# Reading a minibinder interface, one substitution at a time

The target is the phage gp6-like head-tail connector protein from Lactobacillaceae.

Target sequence: MAETQTDLQRLKNSLRVPDSITEDDAQLQNYLDAAKEYLSNTIDDQDRLSTERAKLVMFSIAELLYQNRGNQKVMKDFPYTLRVLINSLKY

Starting binder sequence: SGATPADLAEQRDRKRFLQDIINAHGINRAELRQLQRMRKAVGDPDSEEAKYLSARIKFSKELDRAFKRFIREAIETLREMARAMAA

Computed backbone of the complex, before any changes:
């Protein structure tokens, strides 16, 4: 029963990075922090940022940053589909 | 009837959200299928192109699961609202 996973561990599982491979952990955590900061600045209702829906959106942003090797310009021009997911946090 | 103007406005807004997320889901599925076709065309699984496409496919599949969940939740919410307004 893996009931207590960290957000980093959940992100690594989503990216298929083995738990034992820790060389990129700091960089992956930076992507999570960037996603959290973006959502904190974008969503007015901070209570919604603690939900599992918000974590899914956060992981989706972090995965996008990882796929683009941390190019934060992608955060200025999210794909429409991700923008709809981000907007879902207002519901 | 028990529906307030605020209730009706929320229902309309949530119906618009449902339309948006259904549309976004369809766009994402089309992109996923295109990525899968591109990945299948790459012969060397260890190439940088294959690794990039595989990562993009994985991301698109995660979004597909999210869209499916949000669609289900939005429909359930609208059904609950409809029942409450009919009471």
């Amino acid at each position: 029963m893996a009931e207590t996973q960290t957000d980093l561990q959940r992100l690594k599982n989503s990216l298929r990075v083995p738990d034992s491979i820790t060389e990129d952990d700091a960089q992956l955590q930076n992507y999570l922090d960037a996603a959290k900061e973006y959502l904190s600045n974008t969503i007015d209702d901070q209570d919604r940022l603690s939900t599992e829906r918000a974590k899914l959106v956060m992981f989706s942003i972090a995965e996008l940053l990882y796929q683009n090797r941390g190019n934060q310009k992608v955060m200025k021009d999210f794909p429409y589909t991700l923008r709809v997911l981000i907007n879902s946090l207002k519901y | 009837s028990g529906a307030t103007p605020a209730d009706l406005a929320e229902q309309r807004d949530r119906k618009r959200f449902l339309q948006d997320i259904i549309n976004a889901h369809g766009i994402n599925r089309a992109e996923l299928r295109q990525l899968q076709r591109m990945r299948k065309a790459v012969g060397d699984p260890d190439s940088e192109e294959a690794k990039y496409l595989s990562a993009r496919i994985k991301f698109s599949k995660e979004l597909d699961r999210a869209f499916k969940r949000f669609i289900r939740e939005a429909i359930e919410t609208l059904r609950e609202m409809a029942r409450a307004m009919a009471a």

All structures and binding changes described here are computational predictions, not experimental observations.

## Glutamates on the binder's second helix

What does E62A do to the starting binder?

Prediction: The substitution is expected to destabilize the complex. E62 only grazes the target's S14 and E63, yet the alanine design cannot be placed reliably on the target. Such light contacts do not explain the setback. The starting design remains the current lead.

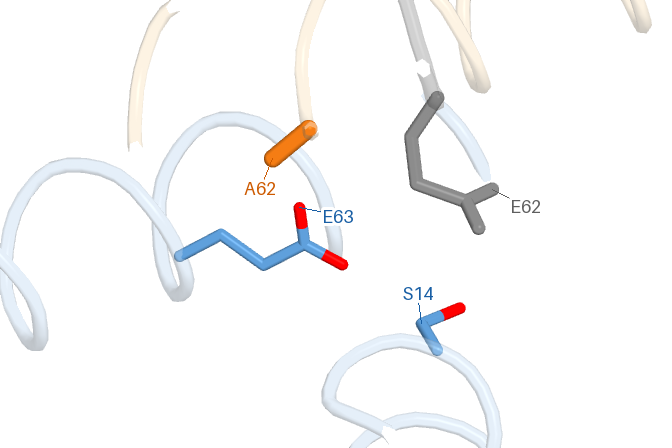
E62A, with the old side chain in gray, the new one in orange, and target residues S14 and E63 in blue. The close-ups each come from a single predicted structure, whose polar contacts are dashed; some don't hold up in repeat predictions, and the text doesn't count them.

How does E73W fare?

Prediction: Computed affinity falls. The binder's E73 forms a salt bridge with target R53, and with tryptophan no convincing binding mode emerges. A neutral ring probably cannot make up for the lost charge pairing.

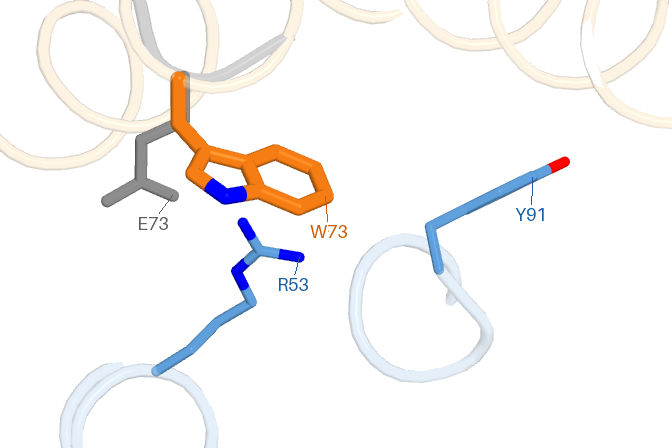
E73W overlaid on the earlier pose, near target R53 and Y91.

What about E73Y?

Prediction: Tyrosine is also expected to be deleterious, so E73 stays. The bound arrangement is again uncertain. Both aromatic replacements remove the negative charge facing target R53, which suggests that the charge matters.

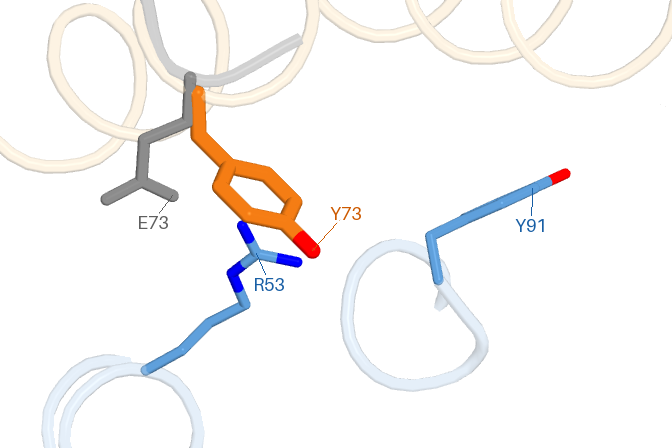
E73Y overlaid on the earlier pose, near target R53 and Y91.

## The first helix and the target's Y80 to Y91 stretch

What happens with A24L?

Prediction: Leucine is modelled as damaging. The binder's A24 nestles against target Y80, T81 and V84, whereas the leucine design has no dependable placement. The likely reason is that a spot suited to a methyl group has little room for more.

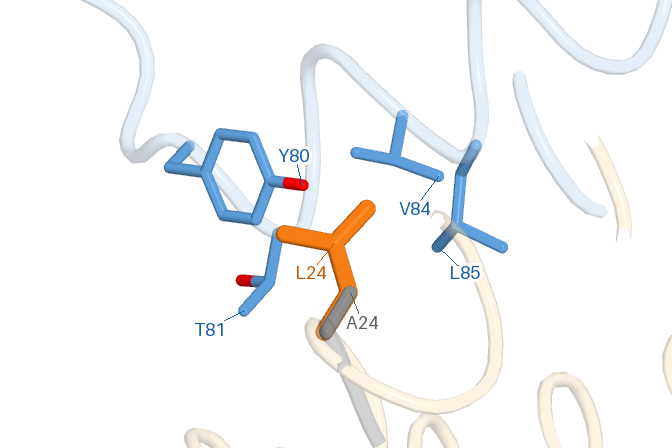
A24L superimposed on the earlier pose, with target Y80, T81, V84 and L85.

How does F17H affect the complex?

Prediction: Modelled affinity rises sharply, and this design becomes the current lead. Both rings rest against target S88 and Y91, so the contacts alone do not account for the gain. Histidine is smaller and more polar, which may suit these hydroxyl-bearing neighbors.

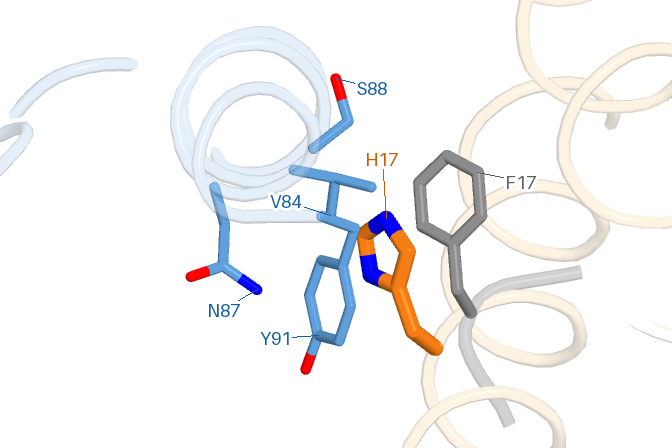
F17H beside target V84, N87, S88 and Y91.

With H17 in place, what does D13L do?

Prediction: It is expected to be strongly deleterious. The binder's D13 both touches target Y91 and hydrogen-bonds to it. Leucine keeps the contact but cannot form the bond, and binder A24 loses touch with target Y80. A polar side chain may fit better here.

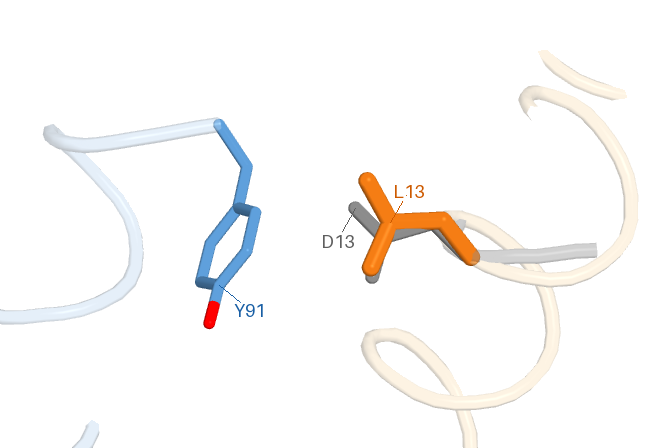
D13L near target Y91, with the old binder overlaid on the new pose.

What follows from I21A?

Prediction: Alanine is computed to stabilize the complex greatly, and it joins H17 in the current lead. I21 sat against target V84, which alanine only brushes, and the binder shifts. Its H17 gains a hydrogen bond to target Y91, its D20 settles against target Y80, and its E49 forms a salt bridge with target R16.

Some packing is lost, between binder D13, H17 and A24 and target Y91, S88 and Y80 respectively. Removing bulk plausibly lets the whole binder sit more favorably.

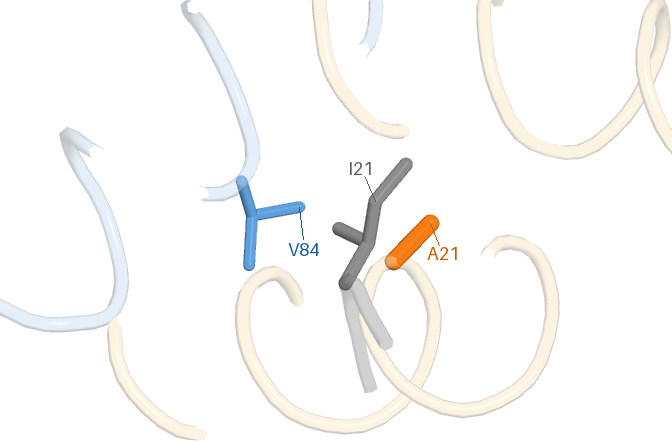
I21A next to target V84.

How does the design respond to D20W?

Prediction: Expected affinity falls steeply. The binder's D20 hydrogen-bonds with target Y80, including through the backbone, and lies against Y80 and V84. No trustworthy complex emerges with tryptophan, whose bulk probably disrupts this close polar fit.

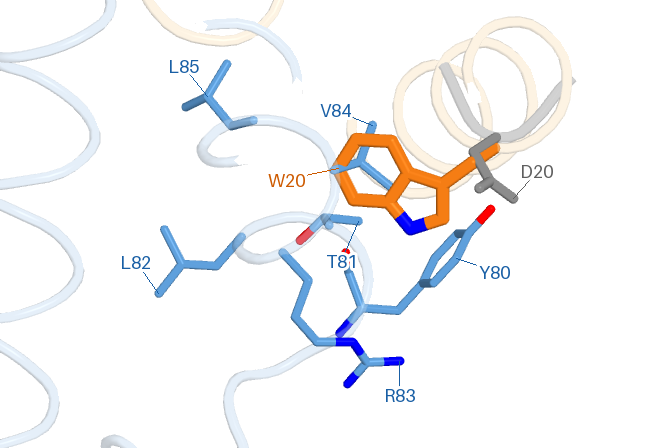
D20W overlaid on the earlier pose, with target residues Y80 through L85.

What is the effect of R14I?

Prediction: The substitution is modelled as highly damaging. Isoleucine still touches target Y91, as arginine did, but the salt bridge from binder E49 to target R16 disappears. Arginine's length or charge may help position the binder, though the local contact does not show how.

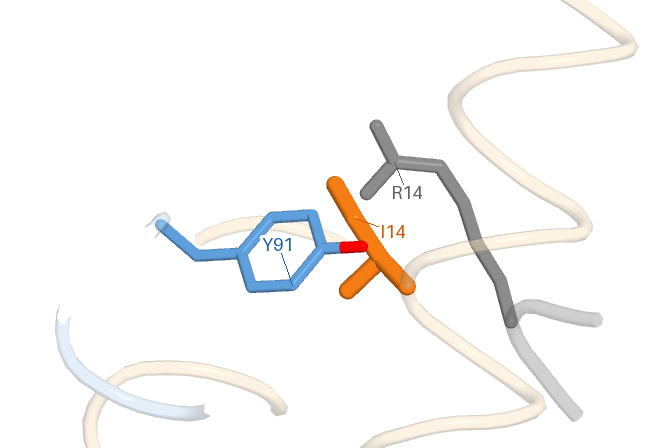
R14I next to target Y91.

## Around the target's V84 and S88

What does F70T do on the second helix?

Prediction: Threonine is expected to be beneficial, and the current lead now carries F17H, I21A and F70T. Like the phenylalanine before it, T70 contacts target S88. Binder H17 switches its hydrogen bond from target Y91 to N87 and regains contact with S88, while binder F67 leaves target V84. The smaller residue may give its neighbors room to settle.

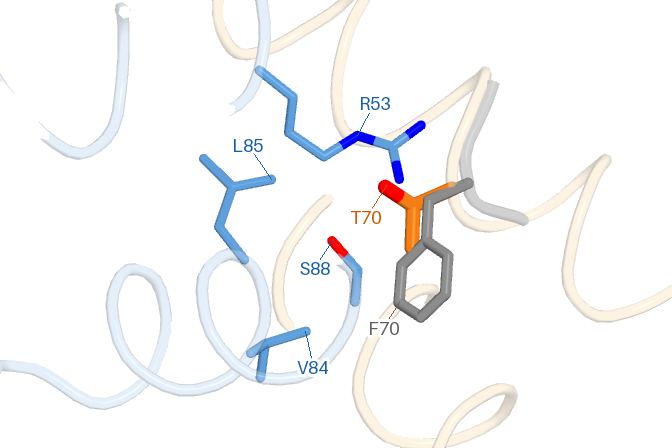
F70T among target R53, V84, L85 and S88.

How does H17W compare with the current lead?

Prediction: It is computed to destabilize the complex severely. Tryptophan spreads across target V84, N87, S88 and Y91 but lacks histidine's hydrogen bond to N87. Binder F67 gains contact with target V84 as binder D20 loses it, and binder D13 no longer bonds to target Y91. Together with phenylalanine, this suggests that large, greasy rings suit position 17 poorly.

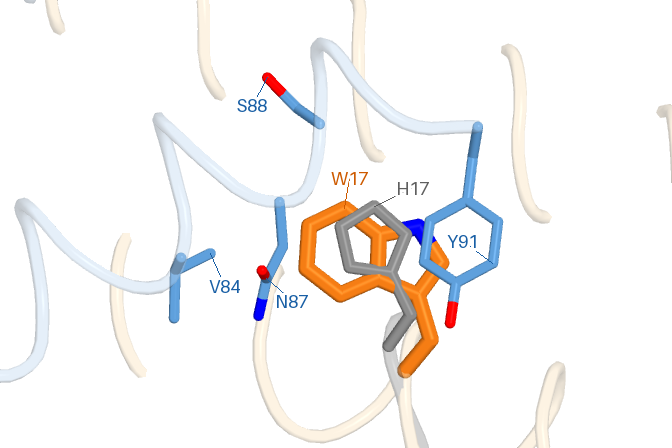
H17W beside target V84, N87, S88 and Y91.

What comes of A24H?

Prediction: Modelled affinity drops a long way. Binder A24 now sits against target T81 and V84, and histidine leaves the binding mode unresolved. Both a polar ring and a greasy leucine fare poorly here, pointing to size as the problem.

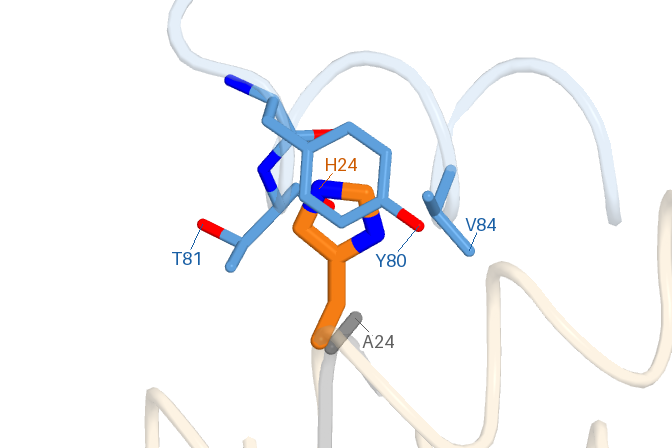
A24H superimposed on the earlier pose, with target Y80, T81 and V84.

## The target's L56 and N87 neighborhoods

What happens with L63E?

Prediction: Glutamate is expected to be very damaging. The binder's L63 makes a hydrophobic contact with target L56, and the substituted design finds no clear seat. Pressing a charge against a nonpolar surface probably costs favorable interactions with water.

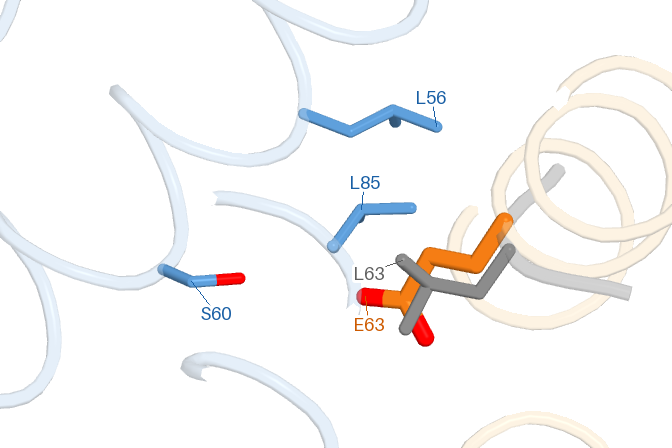
L63E overlaid on the earlier pose, with target L56, S60 and L85.

How does H17N fare?

Prediction: The change is modelled as neutral, and the current lead keeps H17. Asparagine preserves the hydrogen bond to target N87 but gives up the packing on S88 and Y91. Binder D13 also loses its bond to target Y91, so these interactions appear dispensable in this setting.

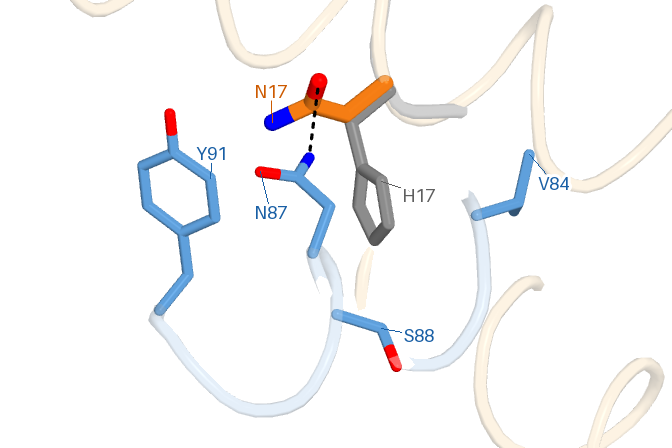
H17N beside target V84, N87, S88 and Y91.

What does the binder substitution F59E do?

Prediction: Computed affinity falls heavily. The binder's F59 lies against target L56 and the target's own F59. With glutamate, the complex cannot be modelled reliably. As at position 63, a charge is probably a poor match for this hydrophobic patch.

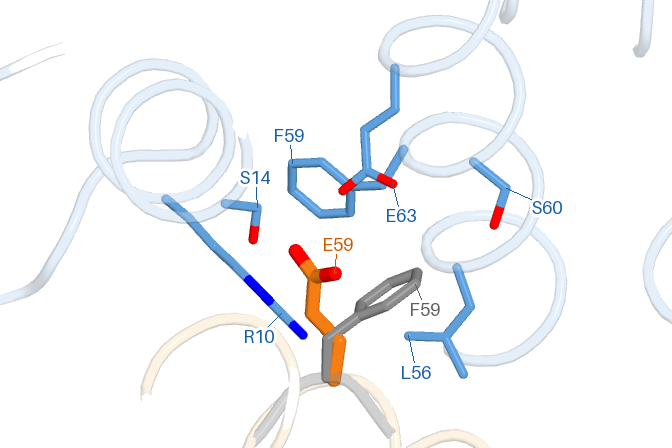
Binder F59E overlaid on the earlier pose, with target R10, S14, L56, F59, S60 and E63.

What about H17Q?

Prediction: Glutamine is expected to be tolerated, with essentially no change, so H17 stays. Q17 touches target Y91 but lacks the bond to N87 and the contact with S88, and binder D13 again loses its bond to target Y91. Across the residues tried at position 17, moderate size and polarity seem to matter more than any particular hydrogen bond.

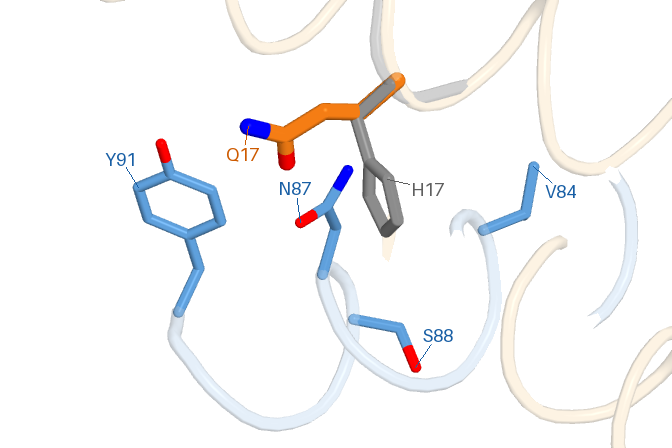
H17Q beside target V84, N87, S88 and Y91.

## Facing the target's Y80

How does D20I affect the design?

Prediction: Isoleucine is computed to be strongly deleterious. It keeps aspartate's contact with target V84 but loses the hydrogen bonds and packing with Y80. Binder F67 gains contact with target V84, but binder D13 loses its bond to target Y91, and binder R14 and H17 come away from target Y91 and S88 respectively. As with tryptophan, the likely cost is losing aspartate's polar fit against Y80.

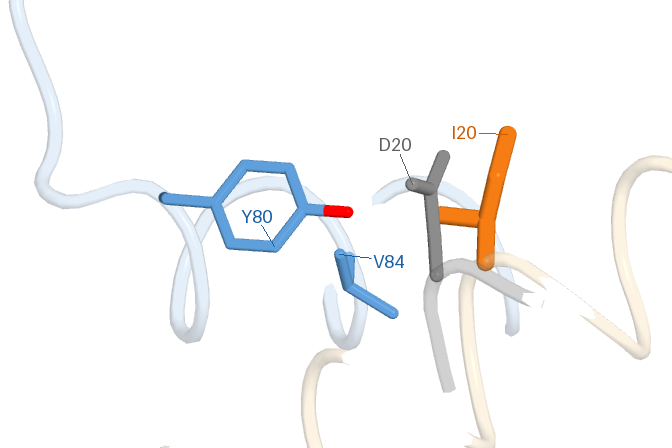
D20I next to target Y80 and V84.

## What this target wants from a binder

The best design overall combines F17H, I21A and F70T, and its predicted affinity is far higher than that of the start.

Final binder sequence: SGATPADLAEQRDRKRHLQDAINAHGINRAELRQLQRMRKAVGDPDSEEAKYLSARIKFSKELDRAFKRTIREAIETLREMARAMAA

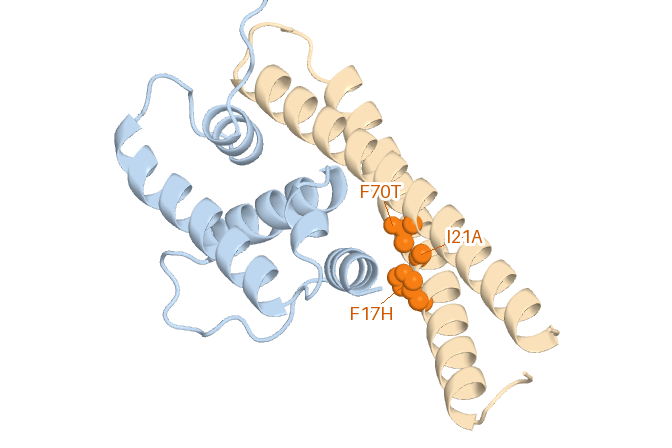
The final complex, with the target in pale blue, the binder in pale orange, and side chains that differ from the start as orange spheres.

On the binder's first helix, the predictions favor small residues at 21 and 24, near target V84, and an aspartate at 20 to hydrogen-bond with target Y80. Position 17 does best with a moderately sized polar side chain, with histidine, asparagine and glutamine about equal. Binder D13 and R14 are preferred beside target Y91.

On the second helix, they favor hydrophobic F59 and L63 against the patch around target L56, threonine over phenylalanine at 70, and a glutamate at 73 to pair with target R53. Binder E62 is also worth keeping, and in the final model it forms a salt bridge with target R10. Binder E49 and K51 pair with target R16 and D19, though neither was varied.

The predictions argue against bulk at binder positions 21 and 24, large hydrophobic rings at 17 and 73, greasy replacements at 13, 14 and 20, and negative charge at 59 and 63.